The target was a DUF3786 domain-containing protein from Blautia, possibly represented by only one of its domains. The site studied combined a helical surface with neighboring strands and loops, and the binder was a nanobody (VHH).

Target sequence: MQNTYTISYPEFEIHCIDKSDKDAILCNDIHAKILMLRYFSEGDYMKATGSFLSYRDLPWGEVYYRQFYGRCIMRLAKTYGNRQDVFKRLIEKLAGIRQKYGEVSYEFEVFRELKLCFILWSGDEEFPPSAQILFSDNFPMAFAAEDVAYLGDVILDYMKQEEFDI

Starting nanobody: EVQLVESGGGLVQTGDSLRLSCAASGSLSDDDIVAWFRQAPGKQRELVARVDVLDDLDYADFAKVRFTISRDTAKQTVYLQMSSLRPEDTAVYYCAVVQLGRVYWGQGTQVTVSS

Predicted starting complex, target first:
């Protein structure tokens, strides 16, 4: 039963109507809707093997990596790298599962069978904090590299909005 | 796990050029951040130049025109080309590499610029 509402975000389901930023981006983006419909109609071909990819491993990922790094990786690092307690609380709201990478890392499901892993390292006086984002190996079946950057934006916007409730 | 050894420092005259090298042991990759810092006597260590994951270059103001950072992943080496050296460039220069959130430092090489 809970699969209708508790997976509204990060599951990339249309029923995320009550989330202002997510609703504006996902619900109005015809490209995202088309990719979701393809993903659901091709479900058997979208199973992950348990392996994870970096953005550069995605088809055309190297071409778009600069944008993804600035929009998603750098934003994740600057926002949460030195605020890891806040990050932990937010990602656990997404049903995140702690992983062994970095100083703090969590794996979470954005759509059925599609998973992300966020990894953080804190910064110091000489180096800024850093981050990494990994994708389950079925992501290329669902999204182009450019659309993965949009997805990253949506997730980080959602987390920023959820800080208000904690 | 990464060991860094700087070389190429020494005593030079104002206006000279000097090329520093930083040999990395282990696996230096294009995904690593590489940087040069310097520390003059009595001062805090300061950034000279950095190459980010995206090959974006970040130079301190004093270095923007006169210094060039580069890397050669095949040779496992980071370089700092310095030109038009001034006495205020006198410092110990340190190589740094960031891999997976960990920072590795070399021992440093002394550069002394005489009047």
């Amino acid at each position: 039963m809970q699969n209708t509402y508790t997976i509204s975000y990060p599951e990339f389901e249309i029923h995320c109507i009550d989330k202002s930023d997510k609703d504006a981006i996902l619900c109005n983006d015809i490209h995202a809707k088309i990719l979701m419909l393809r993903y659901f109609s091709e479900g058997d071909y979208m199973k992950a093997t348990g392996s994870f990819l970096s953005y550069r491993d995605l088809p055309w990922g190297e071409v778009y990596y600069r944008q993804f790094y600035g929009r998603c990786i750098m934003r994740l690092a600057k926002t949460y790298g030195n605020r890891q307690d806040v990050f932990k609380r937010l990602i656990e709201k997404l049903a995140g599962i702690r992983q062994k990478y970095g100083e703090v890392s969590y794996e979470f499901e954005v759509f059925r069978e599609l998973k992300l892993c966020f990894i953080l390292w804190s910064g110091d006086e000489e180096f800024p904090p850093s981050a990494q984002i990994l994708f389950s190996d079925n992501f290329p079946m669902a999204f182009a590299a450019e659309d993965v950057a949009y997805l990253g934006d949506v997730i980080l916007d959602y987390m920023k909005q959820e800080e208000f409730d904690i | 796990e990464v060991q860094l050894v700087e070389s190429g420092g020494g005593l030079v005259q104002t206006g000279d050029s000097l090329r520093l090298s930083c040999a990395a042991s282990g696996s230096l990759s294009d995904d690593d951040i590489v940087a040069w810092f310097r520390q003059a006597p009595g001062k805090q260590r300061e950034l000279v130049a950095r190459v980010d994951v995206l090959d974006d270059l970040d130079y301190a103001d004093f270095a923007k025109v006169r210094f060039t950072i580069s890397r050669d992943t095949a040779k496992q080496t980071v370089y700092l080309q310095m030109s038009s050296l001034r006495p205020e460039d006198t410092a110990v220069y340190y190589c740094a590499v960031v891999q997976l959130g960990r920072v590795y430092w070399g021992q440093g090489t002394q550069v002394t610029v005489s009047s």

Residues were numbered sequentially along each chain, without an antibody numbering scheme. All structures and binding outcomes were computed, and none was measured.

In the starting model, target Phe127 lay against nanobody Phe37, Arg50, Ala96, Val98, Val103 and Trp105, while framework Arg45 formed a salt bridge with target Glu126. CDR1 and CDR2 met the helical surface, and Leu100 of CDR3 contacted target Trp121. This design was the first reference, and each variant was built on the best design so far.

## Variant 1

Aspartate 30 in CDR1 was mutated to asparagine, and glycine 101 in CDR3 to isoleucine. The aspartate had grazed target Arg56, and the glycine target Trp121 and Ser130. The modelled interaction got weaker. No reliable pose emerged, so crowding by isoleucine remained only a possible explanation.

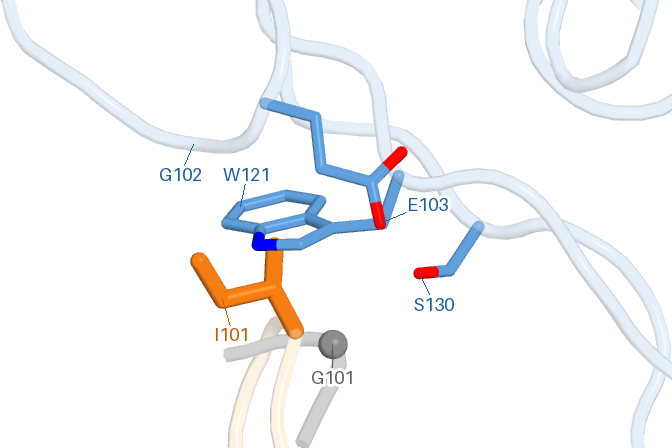
Glycine 101 (gray) to isoleucine (orange), overlaid on the reference pose, with target Trp121 and Ser130 in blue. Dashes in these pictures mark polar contacts in a single prediction; the text goes by what most predictions agree on, which may be fewer bonds.

## Variant 2

Aspartate 56 to tyrosine replaced a CDR2 residue at the edge of target Arg66, while glycine 101 to phenylalanine added a ring near target Trp121. The calculation disfavored the pair and could not place the nanobody with confidence. Lost charge complementarity or added bulk could have been responsible.

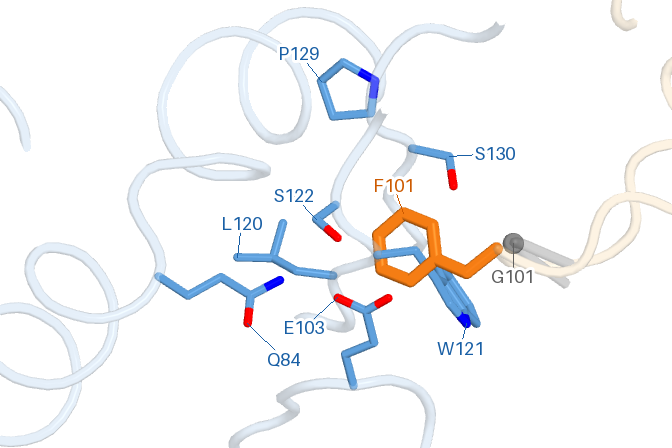
Glycine 101 to phenylalanine, overlaid on the reference pose near target Leu120, Trp121 and Ser130.

## Variant 3

Arginine 50 to tyrosine in CDR2 and alanine 96 to methionine in CDR3 altered two residues resting against target Phe127. The result was a poorer predicted binder with an uncertain pose. The space around that ring may not have accommodated the new shapes.

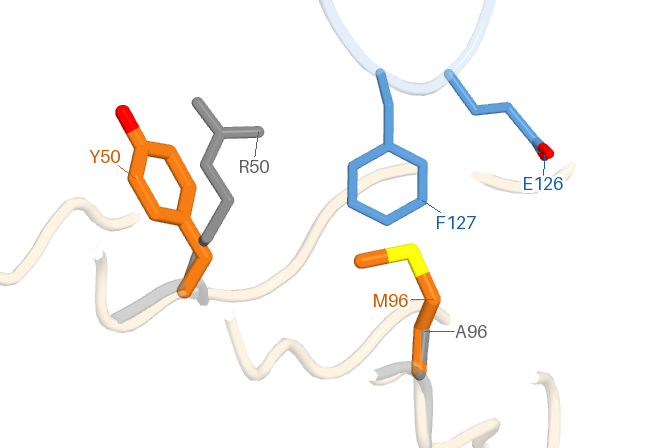
Arginine 50 to tyrosine and alanine 96 to methionine, overlaid on the reference pose beside target Glu126 and Phe127.

## Variant 4

Valine 53 in CDR2, which touched target Tyr69, became proline, and valine 98 in CDR3, which touched target Phe127, became isoleucine. This variant was predicted to bind more weakly. Without a dependable pose, contacts could not explain the loss.

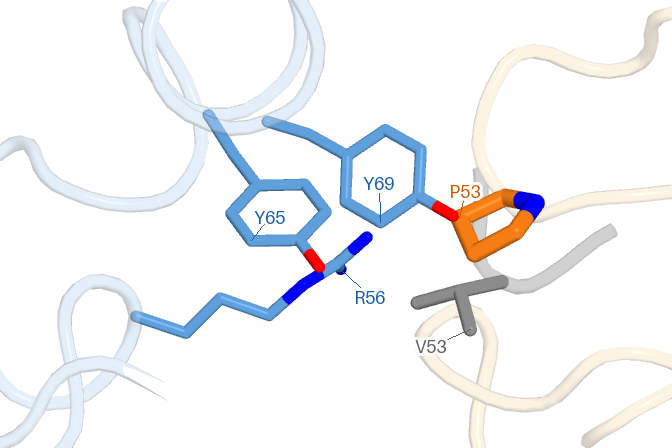
Valine 53 to proline, with target Arg56, Tyr65 and Tyr69.

## Variant 5

Aspartate 30 to tyrosine and glycine 101 to tryptophan put aromatic groups where contact with target Arg56, Trp121 and Ser130 had been marginal. Together they were predicted to diminish binding, and the pose was unresolved. As in variants 1 and 2, room at position 101 may have been limiting.

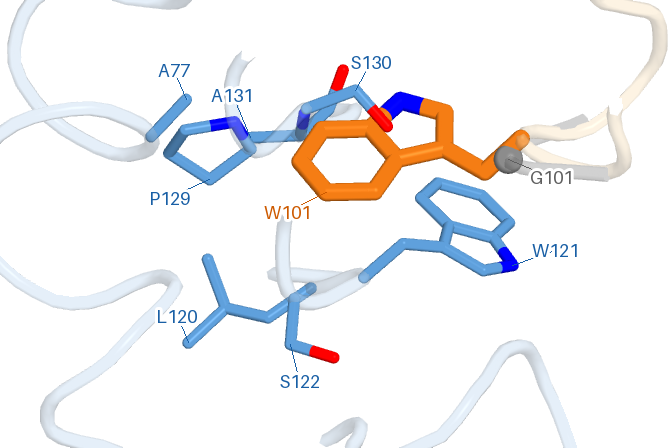
Glycine 101 to tryptophan, overlaid on the reference pose near target Trp121, Pro129 and Ser130.

## Variant 6

Valine 53 to proline was paired with valine 103 to lysine in CDR3. The valines had contacted target Tyr69 and Phe127, respectively. The modelled interaction got much stronger, and this variant became the reference.

Pro53 stayed against Tyr69, while Lys103 kept the Phe127 contact and added a salt bridge to target Asp124. Nanobody Ile33 also came to rest on Phe127. Lysine plausibly suited the site because its hydrocarbon stem can lie along a ring while its amine reaches a carboxylate, although neither mutation was tested alone.

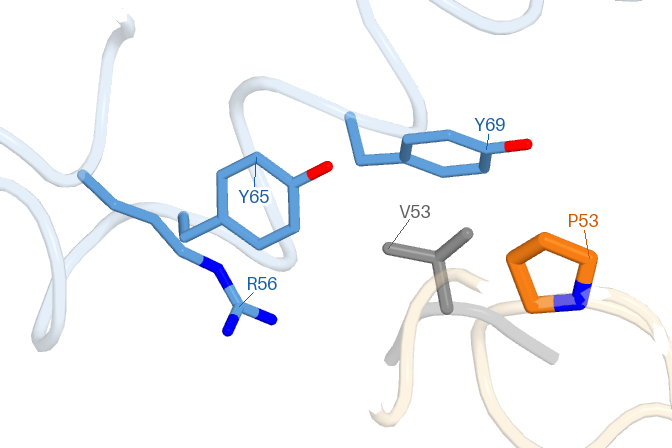
Valine 53 to proline, beside target Arg56, Tyr65 and Tyr69.

## Variant 7

Isoleucine 33 in CDR1 was changed to valine, and arginine 50 to histidine. Both had lain against target Phe127, with the isoleucine also reaching Pro128. Predicted binding weakened. Val33 only brushed the ring and His50 held no consistent contact, suggesting that the shorter side chains left Phe127 less well enclosed.

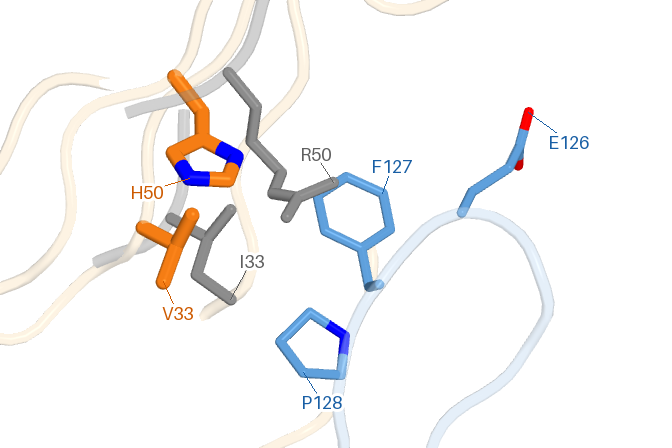
Arginine 50 to histidine and isoleucine 33 to valine, with target Glu126, Phe127 and Pro128.

## Variant 8

Proline 53, beside target Tyr69, was returned to valine, and lysine 103, which engaged target Asp124 and Phe127, was mutated to threonine. The calculation strongly disfavored this variant and gave no trustworthy pose. Short, neutral threonine cannot form a salt bridge, though losing proline's rigidity may also have mattered.

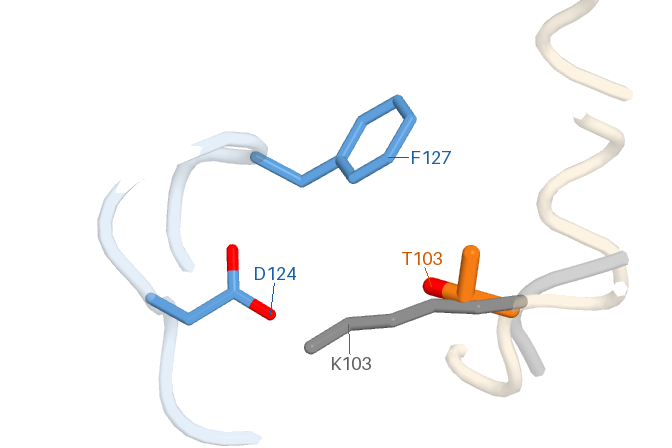
Lysine 103 to threonine, with target Asp124 and Phe127.

## Variant 9

Aspartate 30 to arginine and glycine 101 to alanine changed the residues that skimmed target Arg56 and target Trp121 and Ser130, respectively. The variant was predicted to bind more tightly, and both mutations entered the reference.

Arg30 formed a salt bridge with target Glu62 and lay against target Arg56 despite their like charges. Ala101 settled against target Ile119, Leu120 and Trp121, where a methyl group apparently fitted. Elsewhere, nanobody Ala35 met Phe127, and Pro53 gained contact with target Tyr65 and a backbone hydrogen bond to Arg56, while Leu100 lost its hold on Trp121. Either mutation could have driven the gain.

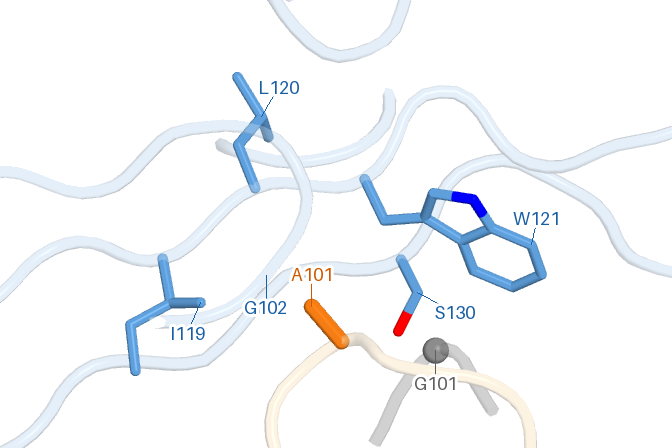
Glycine 101 to alanine, with target Ile119, Leu120 and Trp121.

## Variant 10

Leucine 54 in CDR2 became serine, and alanine 101 became valine. The leucine had covered target Tyr65, Arg66 and Tyr69, and the alanine the target strand from Ile119 to Trp121. This was a far poorer predicted binder, with no reliable placement. Serine probably gave up nonpolar packing, and branched valine may have crowded the strand.

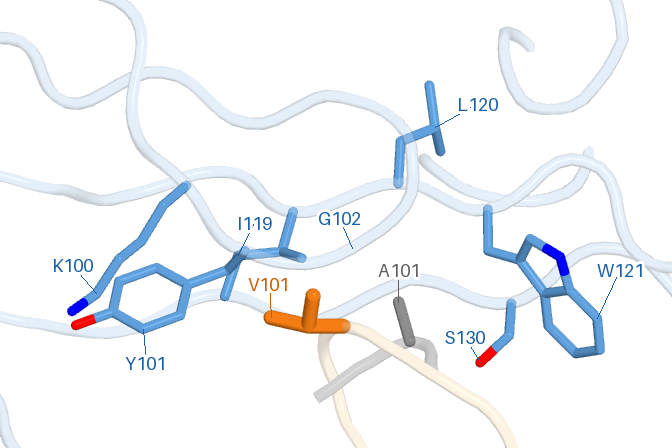
Alanine 101 to valine, overlaid on the reference pose near target Ile119, Leu120 and Trp121.

## Variant 11

Aspartates 31 and 56 were each mutated to glutamate. Asp31 in CDR1 had engaged target Ser54, Arg56 and Tyr65, and nanobody Asp56 had paired with target Arg66. The modelled interaction got weaker. Glu56 kept its salt bridge, whereas Glu31 gained a hydrogen bond to target Gln132 but touched Arg56 without bridging to it. The extra methylene at position 31 may have misaligned the charge.

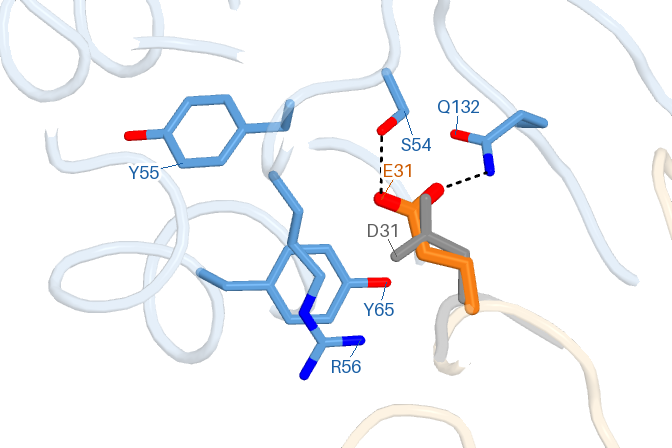
Aspartate 31 to glutamate, with target Ser54, Arg56, Tyr65 and Gln132.

## Variant 12

Alanine 101 to aspartate was combined with lysine 103 to arginine. The alanine had adjoined target Ile119 to Trp121, while the lysine had lain on target Trp121 and Phe127 and bridged to Asp124 and Glu126. The mutations were predicted to diminish binding greatly.

Asp101 lost the strand contacts, perhaps because burying a charge there was costly. Arg103 retained Asp124 and Phe127 and hydrogen-bonded to the backbone of target Ser122, but gave up Trp121 and Glu126. Nanobody Ala35 and Ala96 also parted from Phe127.

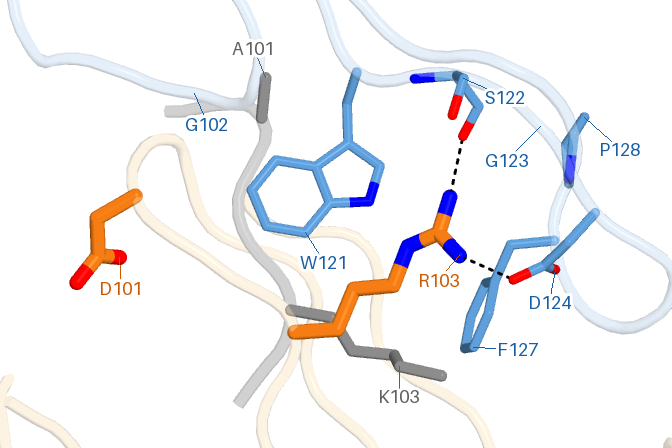
Lysine 103 to arginine and alanine 101 to aspartate, with target Trp121, Ser122, Asp124 and Phe127.

## Variant 13

Isoleucine 33, only lightly touching target Phe127 in this reference, became threonine, and alanine 101, against target Ile119 to Trp121, reverted to glycine. The calculation disfavored the change. Thr33 contacted Phe127, but Gly101 scarcely reached the strand, and nanobody Pro53 and Leu54 lost target Tyr65. This was consistent with a useful role for the alanine methyl, without isolating it.

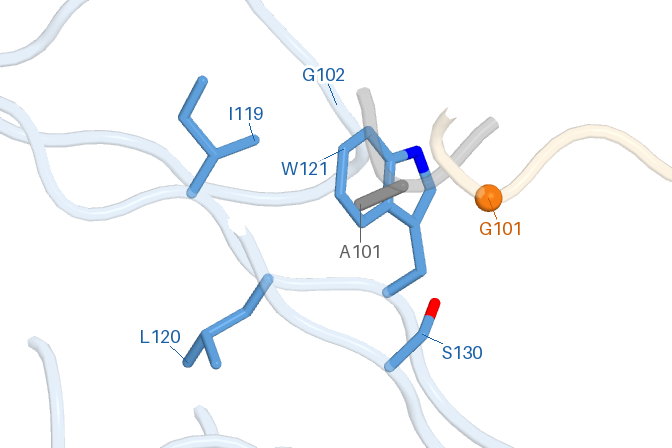
Alanine 101 to glycine, with target Ile119, Leu120, Trp121 and Ser130.

## Variant 14

Alanine 35 to leucine in CDR1 and arginine 50 to phenylalanine replaced two neighbors of target Phe127. The variant was predicted to bind much more weakly, and its pose was undetermined. As in variant 3, enlarging an alanine may have taken space the ring needed, although both variants also removed Arg50.

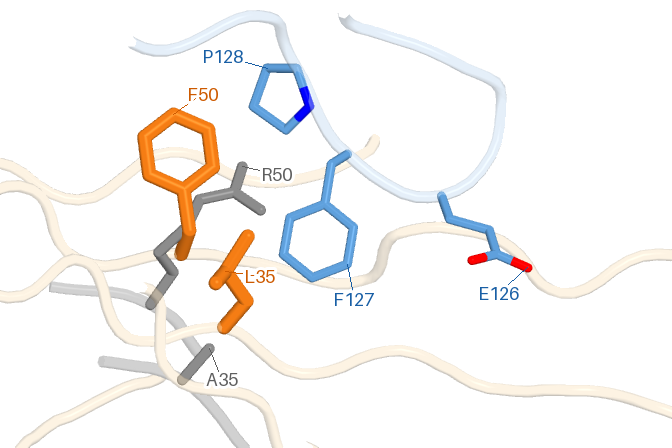
Alanine 35 to leucine and arginine 50 to phenylalanine, with target Glu126, Phe127 and Pro128.

## Variant 15

Leucine 57 in CDR2 was mutated to threonine, and glutamine 99 in CDR3 to histidine. Neither had made a persistent target contact. The pair was predicted to boost binding and was carried into the reference.

The new residues also stayed clear of the target, but nanobody Arg50 gained a hydrogen bond to the backbone of target Glu126, and Leu100 reached target Ile119. An indirect effect on loop shape was possible, though the contacts did not establish a cause.

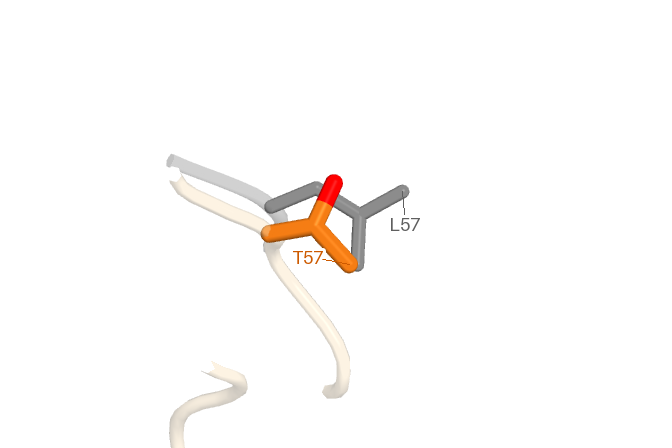
Leucine 57 to threonine, with no target residue near enough to be drawn.

## Variant 16

Arginine 30 to tyrosine was paired with proline 53 to isoleucine. The arginine had engaged target Glu62 and Arg56, and the proline target Arg56, Tyr65 and Tyr69. The modelled interaction became far weaker, leaving no credible pose. Loss of the Glu62 salt bridge or of proline's backbone constraint could have contributed.

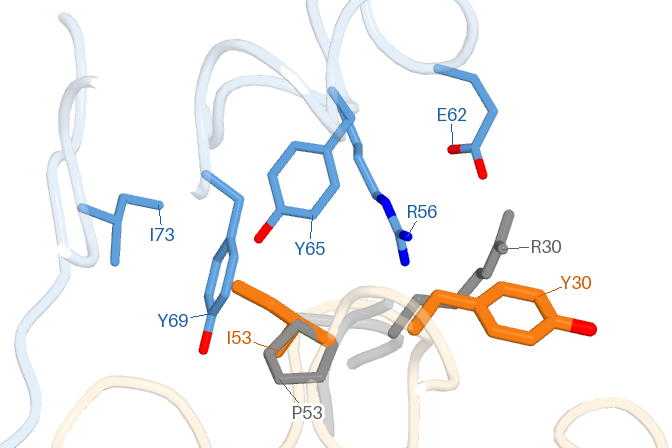
Proline 53 to isoleucine and arginine 30 to tyrosine, with target Arg56, Glu62, Tyr65 and Tyr69.

## Variant 17

Alanine 101, against target Ile119 and Leu120, became glycine, and lysine 103, spanning target Trp121, Asp124, Glu126 and Phe127, became arginine. The result was a much poorer predicted binder. Gly101 made only glancing contacts, Arg103 again traded Trp121 and Glu126 for the Ser122 backbone, and nanobody Asp31 and Pro53 lost target Tyr65. Both variants with Arg103 fell sharply, suggesting that positive charge alone was insufficient, although each also lacked Ala101.

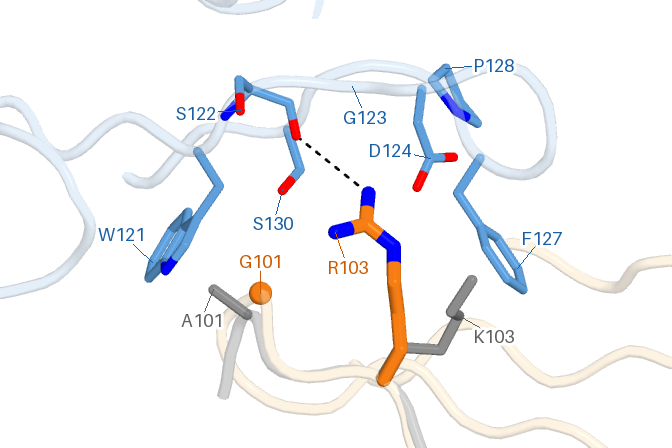
Lysine 103 to arginine and alanine 101 to glycine, with the reference overlaid on the variant's pose near target Trp121, Ser122, Asp124 and Phe127.

## The preferred design

Variant 15 was the best overall and was predicted to bind far more tightly than the starting nanobody. It carried the new residues Arg30, Pro53, Thr57, His99, Ala101 and Lys103.

Final sequence: EVQLVESGGGLVQTGDSLRLSCAASGSLSRDDIVAWFRQAPGKQRELVARVDPLDDTDYADFAKVRFTISRDTAKQTVYLQMSSLRPEDTAVYYCAVVHLARKYWGQGTQVTVSS

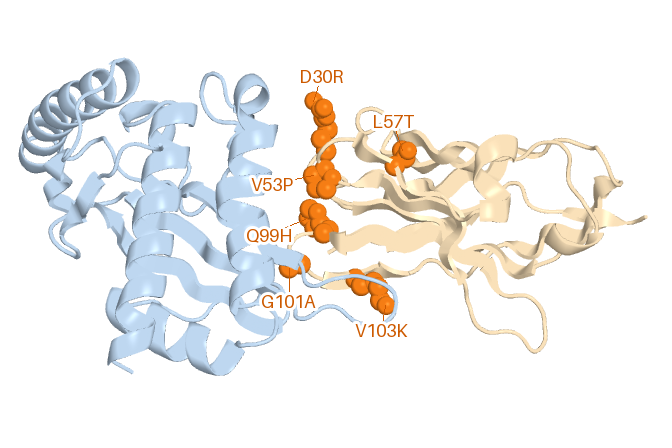
The final complex, with the target pale blue, the nanobody pale orange and side chains that differ from the start as orange spheres.

The predictions favored a binder that enclosed target Phe127 with small alanines at 35 and 96, nonpolar Ile33, Phe37 and Val98, and the long side chain of Arg50. The adjacent target acids were matched by Lys103, which reached Asp124 and Glu126, and by Arg45, which reached Glu126. On the helical surface, the calculation preferred rigid Pro53 and hydrophobic Leu54 against target Tyr65 and Tyr69, with binder Arg30, Asp31 and Asp56 paired to target Glu62, Arg56 and Arg66, respectively. The strand around target Ile119 was best met by nonpolar Leu100 and a single methyl group at 101.

Because mutations were made in pairs, individual preferences remained inferences. Within that limit, the predictions argued against bulk, negative charge or glycine at 101, larger residues at 35 and 96, replacement of Arg50 or Lys103, a small polar residue at 54, and lengthening of the aspartates at 31 and 56.